Side-chain swaps in a minibinder for chalcone synthase

The starting design is a 76-residue minibinder that lays two helices and a strand against chalcone synthase from Actinomycetes. All structures and binding effects described here are computed, not measured.

Target sequence: MVEQYLGNDVTTFLASHGLSTTDVGAWVTHPGGPKIINAITETLDLSPQALELTWRSLGEIGNLSSASVLHVLRDTIAKPPPSGSPGLMIAMGPGFCSELVLLRWH

Starting design: SIEGRKERRLQELFVEIAADIAKLRALKRASKAAGNKDEDLLKQIRETQAIIAKKIEEAIETAGGRLGVLEVQVNF

The binder's strand pairs backbone to backbone with the target strand running from Ser98 to Arg104. Its helices cover target Leu70 and Val101 and form salt bridges to target Arg74 and Glu99. Each candidate is built on and compared with the reference, the best design so far. Below, residues belong to the binder unless marked as the target's.

1. Phe14, in the first helix, rests on target Leu70. What would you anticipate from Phe14Lys? A large decline in predicted binding. The binder has no reliable modelled placement, perhaps because target Arg74 repels the added positive charge.

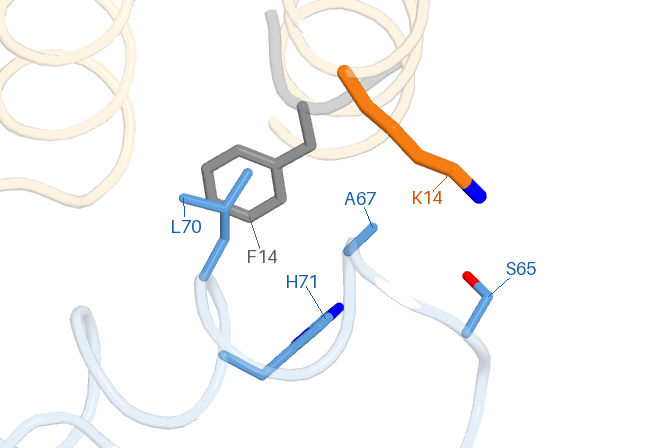
Phe14Lys near target Ala67, Leu70 and His71, with the old side chain gray, the new one orange and target residues blue. These views use one predicted model apiece and draw its polar contacts as dashes; the text follows the consensus of the predictions, so the two can differ.

2. Glu7 forms a salt bridge with target Arg74, and the strand's Val72 touches target Val101. Would Glu7Ala + Val72Met bind more weakly or more strongly than the reference? Much more weakly, by prediction. No dependable complex emerges, and either the lost charge or the added bulk could be responsible.

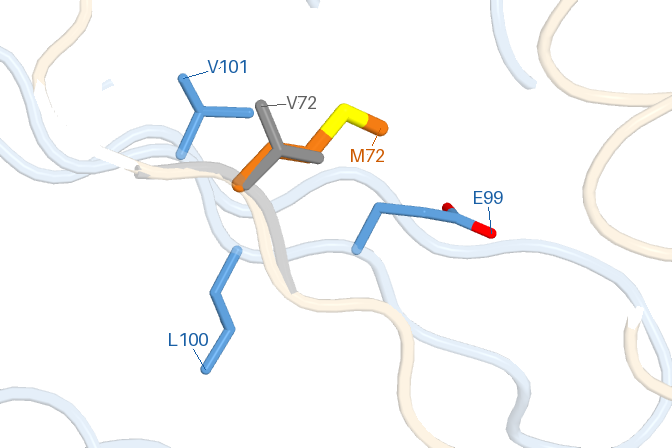
Val72Met beside target Glu99, Leu100 and Val101.

3. On the strand, Leu67 contacts target Ile77, Leu103 and Trp105, while Gln73 lies against target Phe13. How would you characterise Leu67Tyr + Gln73Trp? Unfavourable: predicted binding suffers. Tyr67 trades target Ile77 for target Arg104, and Trp73 spreads onto target Asp9 and Leu100. Phe76 leaves target Cys97, suggesting that the larger rings shift the strand.

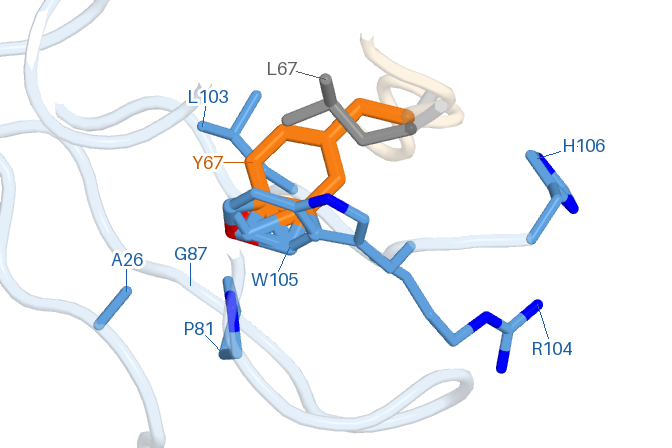
Leu67Tyr beside target Leu103, Arg104 and Trp105.

4. Gly65, in the loop before the strand, grazes target Ile77. Does Gly65Leu gain affinity? No, predicted affinity falls steeply, and the binder's position becomes uncertain. The turn may need glycine's small size or backbone freedom.

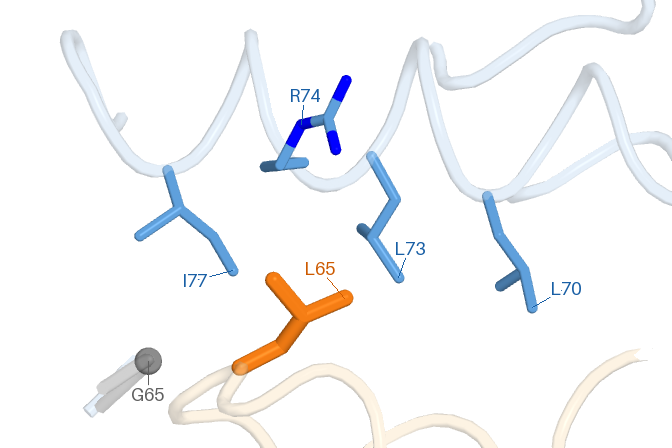
Gly65Leu near target Leu73, Arg74 and Ile77.

5. Phe14 touches target Leu70, and the strand's Glu71 contacts target Phe13 and hydrogen-bonds to target His17. Is Phe14Pro + Glu71Asp a gain, a loss or neutral? About neutral in the prediction, so the reference stays. Asp71 preserves those contacts, and Pro14 meets target Ala67 and Leu70, suggesting that the aromatic ring is dispensable. Glu7 loses its salt bridge.

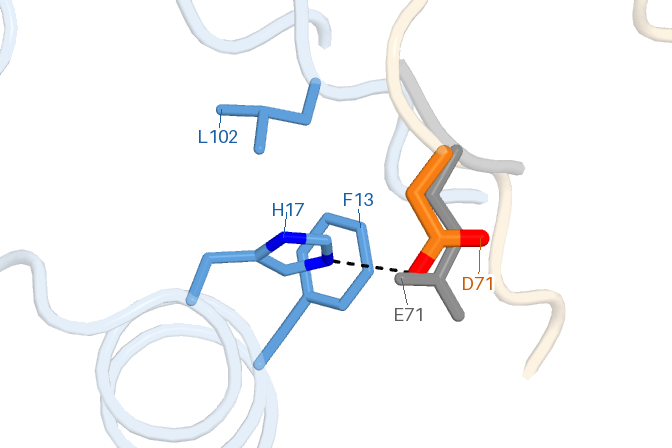
Glu71Asp with target Phe13, His17 and Leu102.

6. Leu67 sits against target Ile77, Leu103 and Trp105, and Gly68 pairs with the backbone of target Arg104. What would you expect from Leu67Gly + Gly68Thr? A large predicted improvement, and both swaps enter the reference. Gly67 makes little contact, while Thr68 keeps the pairing and adds a hydrogen bond to target His106. Ile60 and Val69 gain contacts with target Leu73 and Leu103, respectively. Threonine's preference for strands and the room left by leucine may both help, but their effects cannot be separated.

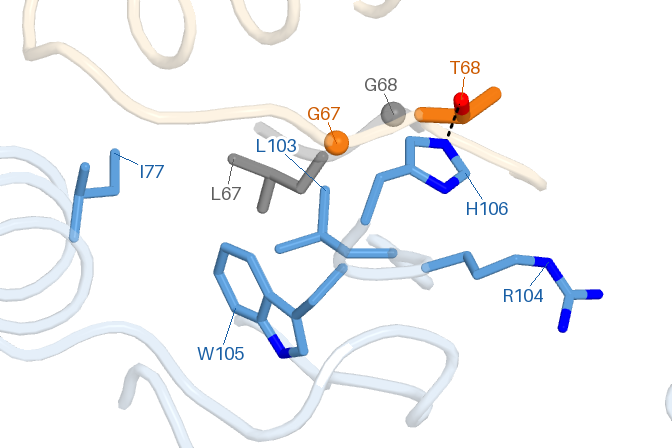
Leu67Gly + Gly68Thr with target Ile77 and Leu103 through His106.

7. Phe14 now touches target Leu70 and His71, and Val72 meets target Val101. Would Phe14Met + Val72Leu make binding weaker or stronger? Weaker, the prediction says. Met14 retains only target Leu70, while Leu72 keeps the same partner. The lost contact or leucine's lower strand preference could explain the drop.

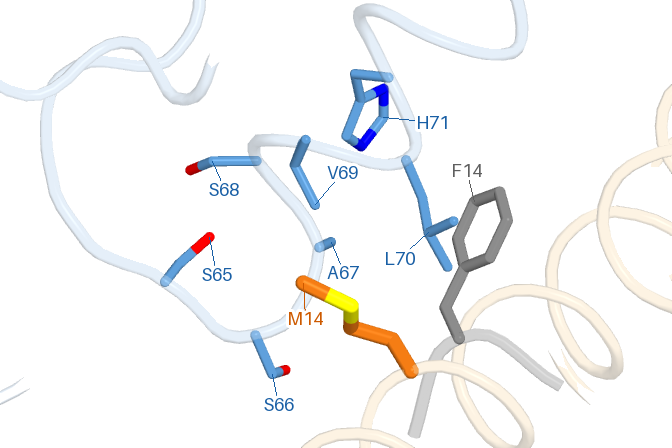
Phe14Met near target Ala67, Leu70 and His71.

8. Ala59, in the second helix, has no lasting target contact. What is the effect of Ala59Tyr? Unfavourable: computed binding declines. Tyr59 reaches target Leu70 and Leu73 and hydrogen-bonds to the former's backbone. These added contacts do not explain the loss.

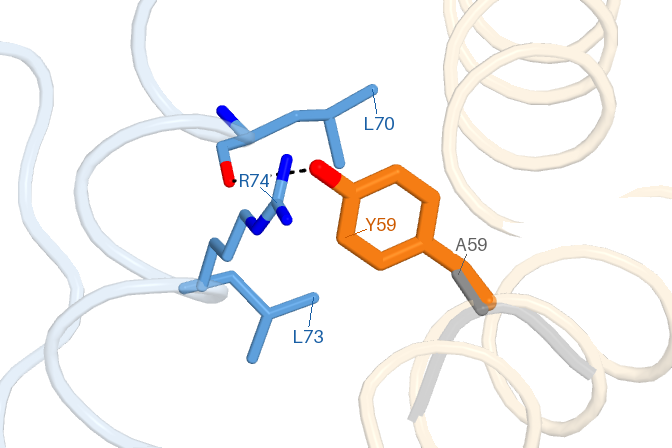
Ala59Tyr with target Leu70, Leu73 and Arg74.

9. Glu7 pairs with target Arg74, and Phe14 covers target Leu70 and His71. Does Glu7Arg + Phe14Leu raise affinity? No, it greatly reduces predicted affinity. Arg7 finds no steady partner, Leu14 keeps only target Leu70, and Ile60 leaves target Leu73. Charge repulsion plausibly contributes, though neither swap is isolated.

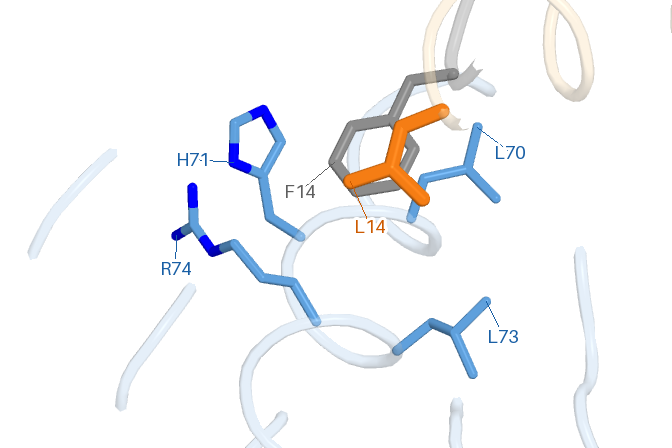
Phe14Leu near target Leu70, His71 and Arg74.

10. The binder's Leu70 lies on the strand against target Leu102 and Arg104. Would you label Leu70Phe a gain, a loss or neutral? A large predicted loss. Phe70 keeps both partners and adds target Leu103, but Asn75 loses a hydrogen bond to target Ser98. The ring may be too bulky for the strand to seat well.

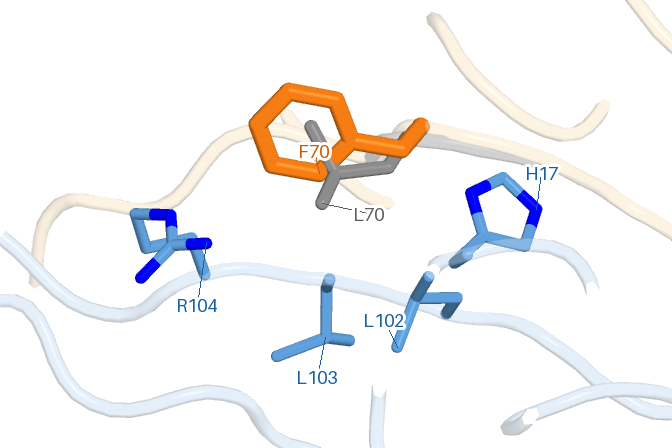
Leu70Phe with target His17, Leu102, Leu103 and Arg104.

11. Ile60, in the second helix, contacts target Leu73 and Ile77, and the terminal Phe76 touches target Cys97. What outcome would you anticipate for Ile60Tyr + Phe76Met? A steep predicted decline. Met76 keeps its partner, while Tyr60 exchanges target Leu73 for target Leu103 and Trp105. Val69 loses target Leu103, so tyrosine may be crowding the strand.

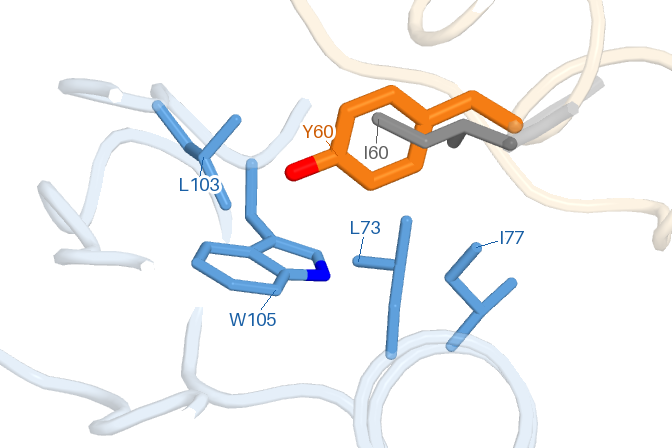
Ile60Tyr among target Leu73, Ile77, Leu103 and Trp105.

12. In the first helix, Leu10 brushes target Arg74, while Arg25 lies on target Pro94 and Cys97 and forms a salt bridge with target Glu99. Is binding weaker or stronger with Leu10Ala + Arg25Tyr? Far weaker, as modelled. Ala10 makes no steady contact. Tyr25 hydrogen-bonds to the backbone of target Gly93, which may be poor compensation for the lost salt bridge.

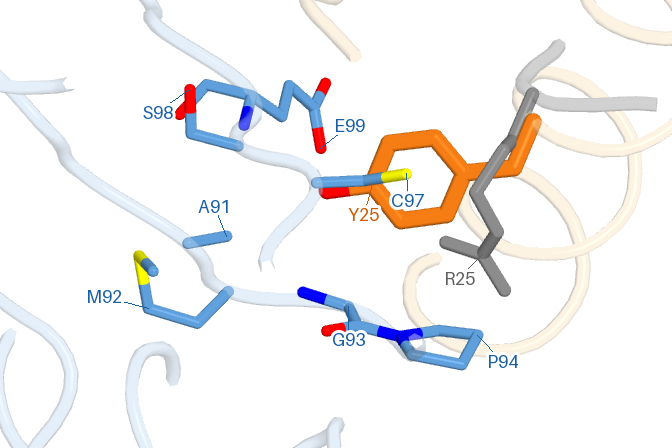
Arg25Tyr with target Gly93, Pro94, Cys97 and Glu99.

13. Phe14 still rests on target Leu70 and His71. How would you describe the effect of Phe14Glu? Favourable: predicted binding improves, and the swap is carried forward. Glu14 keeps target Leu70 and hydrogen-bonds to target Ser68. An acid probably suits this patch near target Arg74, which would also fit lysine's poor showing.

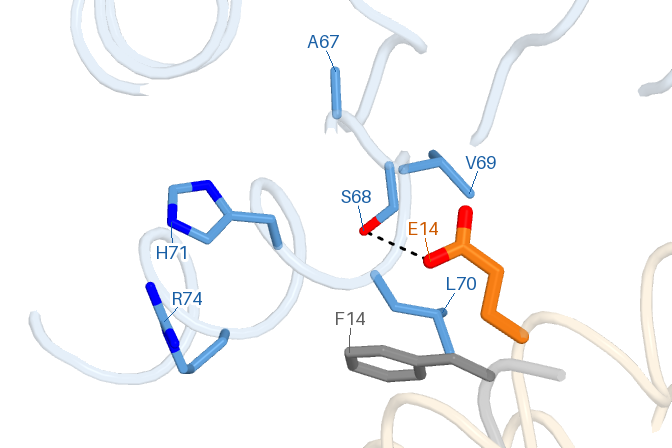
Phe14Glu with target Ser68, Leu70, His71 and Arg74.

14. Glu71 touches target Phe13 and hydrogen-bonds to target His17. Is Glu71Ile a gain-of-affinity swap? No, computed affinity drops sharply. Ile71 keeps the packing and backbone pairing but cannot make the side-chain hydrogen bond. That bond probably matters, since aspartate retained it in a neutral candidate.

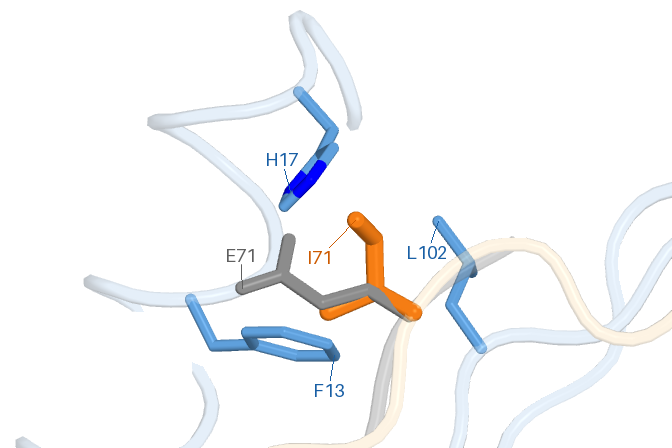
Glu71Ile with target Phe13, His17 and Leu102.

15. The strand's Val74 only skims target Cys97, Ser98 and Glu99. Is Val74His a gain, a loss or neutral? A predicted loss. His74 hydrogen-bonds to target Glu99, but Glu14 leaves target Ser68 and Arg25 leaves target Pro94. Accommodating the ring may displace the first helix.

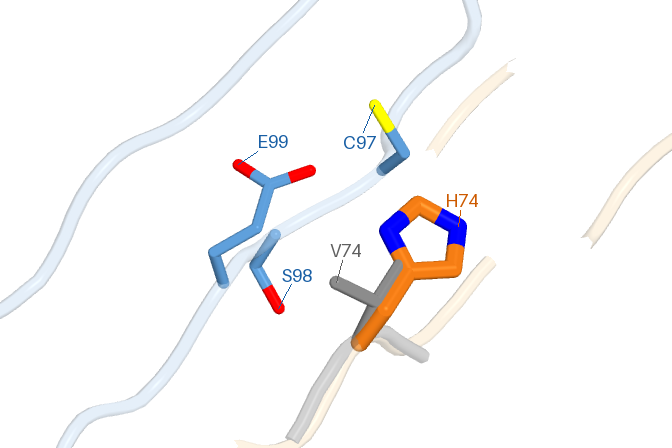
Val74His beside target Cys97, Ser98 and Glu99.

16. The loop's Arg66 lies against target His106, and Gln73 against target Phe13. What would you expect of Arg66Asn + Gln73Leu? A large decline in modelled binding. Both positions keep their contacts and backbone bonds, and Leu73 adds packing against target Leu100. The local contacts offer no explanation, though Arg25 loses target Pro94 and Asn75 loses a hydrogen bond to target Ser98.

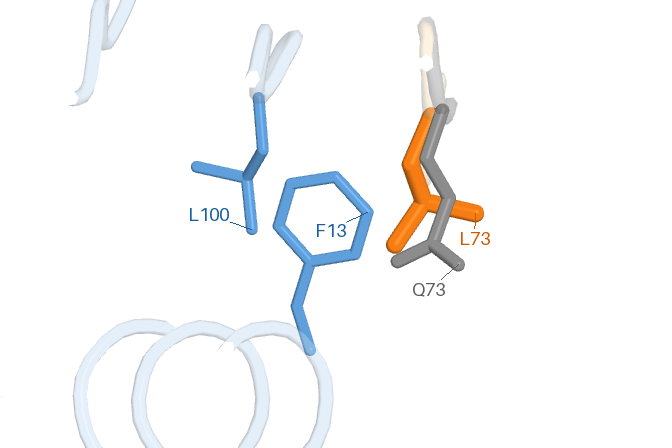
Gln73Leu with target Phe13 and Leu100.

17. Ala59 now touches target Leu70, while the binder's own Leu70 meets target Leu102 and Arg104. Would Ala59Leu + Leu70Ala weaken or strengthen binding? It is predicted to weaken it. Leu59 moves to target Leu73, Ala70 loses target Arg104, and Glu14 switches from target Ser68 to target His71 and Arg74. Alanine may be too small to fill its place on the strand.

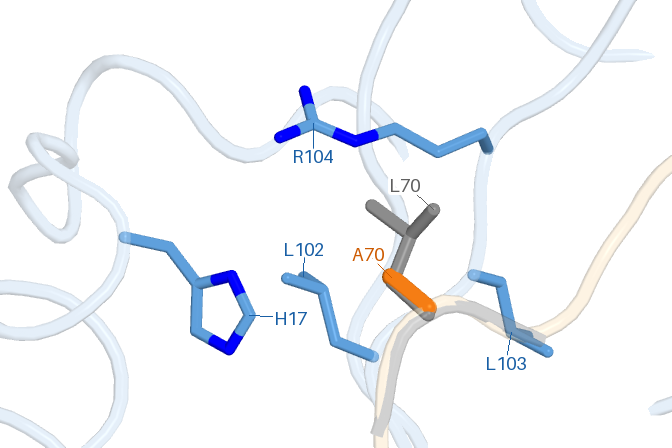
Leu70Ala with target Leu102, Leu103 and Arg104.

18. Ala59 contacts target Leu70, which the first helix's Leu13 just reaches. How does Leu13Met + Ala59Leu affect binding? Predicted binding is essentially unaltered, and the reference stays. Met13 has no steady partner, and Leu59 again moves to target Leu73. This apparent tolerance suggests that Leu70Ala caused the previous loss.

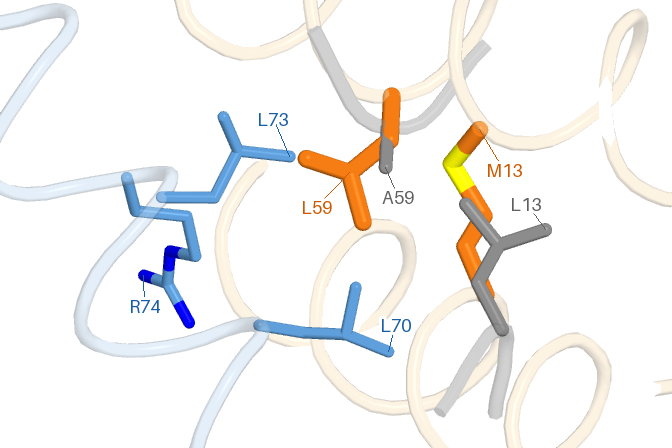
Leu13Met + Ala59Leu near target Leu70, Leu73 and Arg74.

19. Ile21, in the first helix, rests on target Glu99, and Ala59 on target Leu70. Does Ile21Lys + Ala59Tyr gain affinity? Yes, predicted affinity improves, and both swaps are kept. Lys21 forms a salt bridge with target Glu99. Tyr59 covers target Leu70 and Leu73 and hydrogen-bonds to target Arg74, while Glu14 turns from target Ser68 to target His71 and Arg74. Ala59Tyr alone was unfavourable with Phe14 present, so the gain may come from the lysine, tyrosine's changed surroundings, or both.

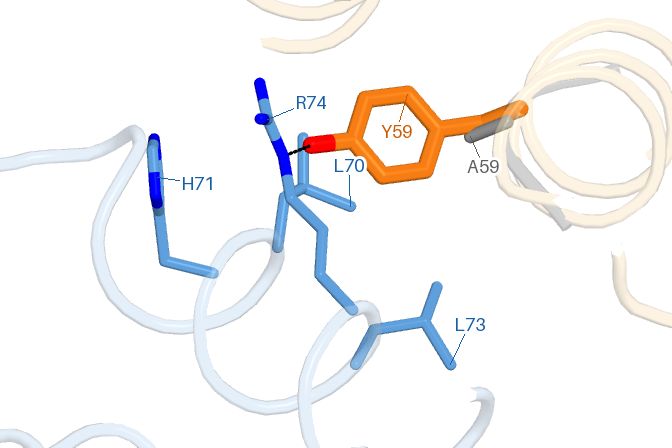
Ala59Tyr with target Leu70, His71, Leu73 and Arg74.

The best design overall carries Phe14Glu + Ile21Lys + Ala59Tyr + Leu67Gly + Gly68Thr and is predicted to bind far better than the start.

Final design: SIEGRKERRLQELEVEIAADKAKLRALKRASKAAGNKDEDLLKQIRETQAIIAKKIEEYIETAGGRGTVLEVQVNF

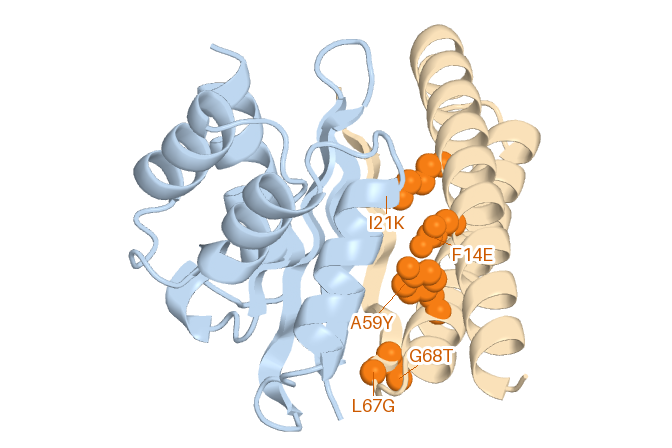
The final complex, with the target pale blue, the binder pale orange and the side chains that differ from the start as orange spheres.

For this target, the predictions favour a binder strand paired along target Ser98 to Arg104. They prefer Gly65 in the preceding loop, Gly67 together with Thr68, a medium-sized hydrophobic residue such as leucine at binder position 70, and an acid at 71 that can hydrogen-bond to target His17.

On the helices, they favour complementary charges: Glu7 and Glu14 near target Arg74, and Lys21 and Arg25 near target Glu99. Ile60 covers target Leu73 and Ile77, while Tyr59 has support only alongside Glu14 and Lys21.

The predictions argue against positive charge near target Arg74, leucine at binder position 65, rings at 70 or 74, and a purely hydrophobic side chain at 71. Paired swaps also cast doubt on large aromatics at binder positions 60, 67 and 73. Extra contacts alone are a poor guide, since several candidates gain them while predicted binding falls.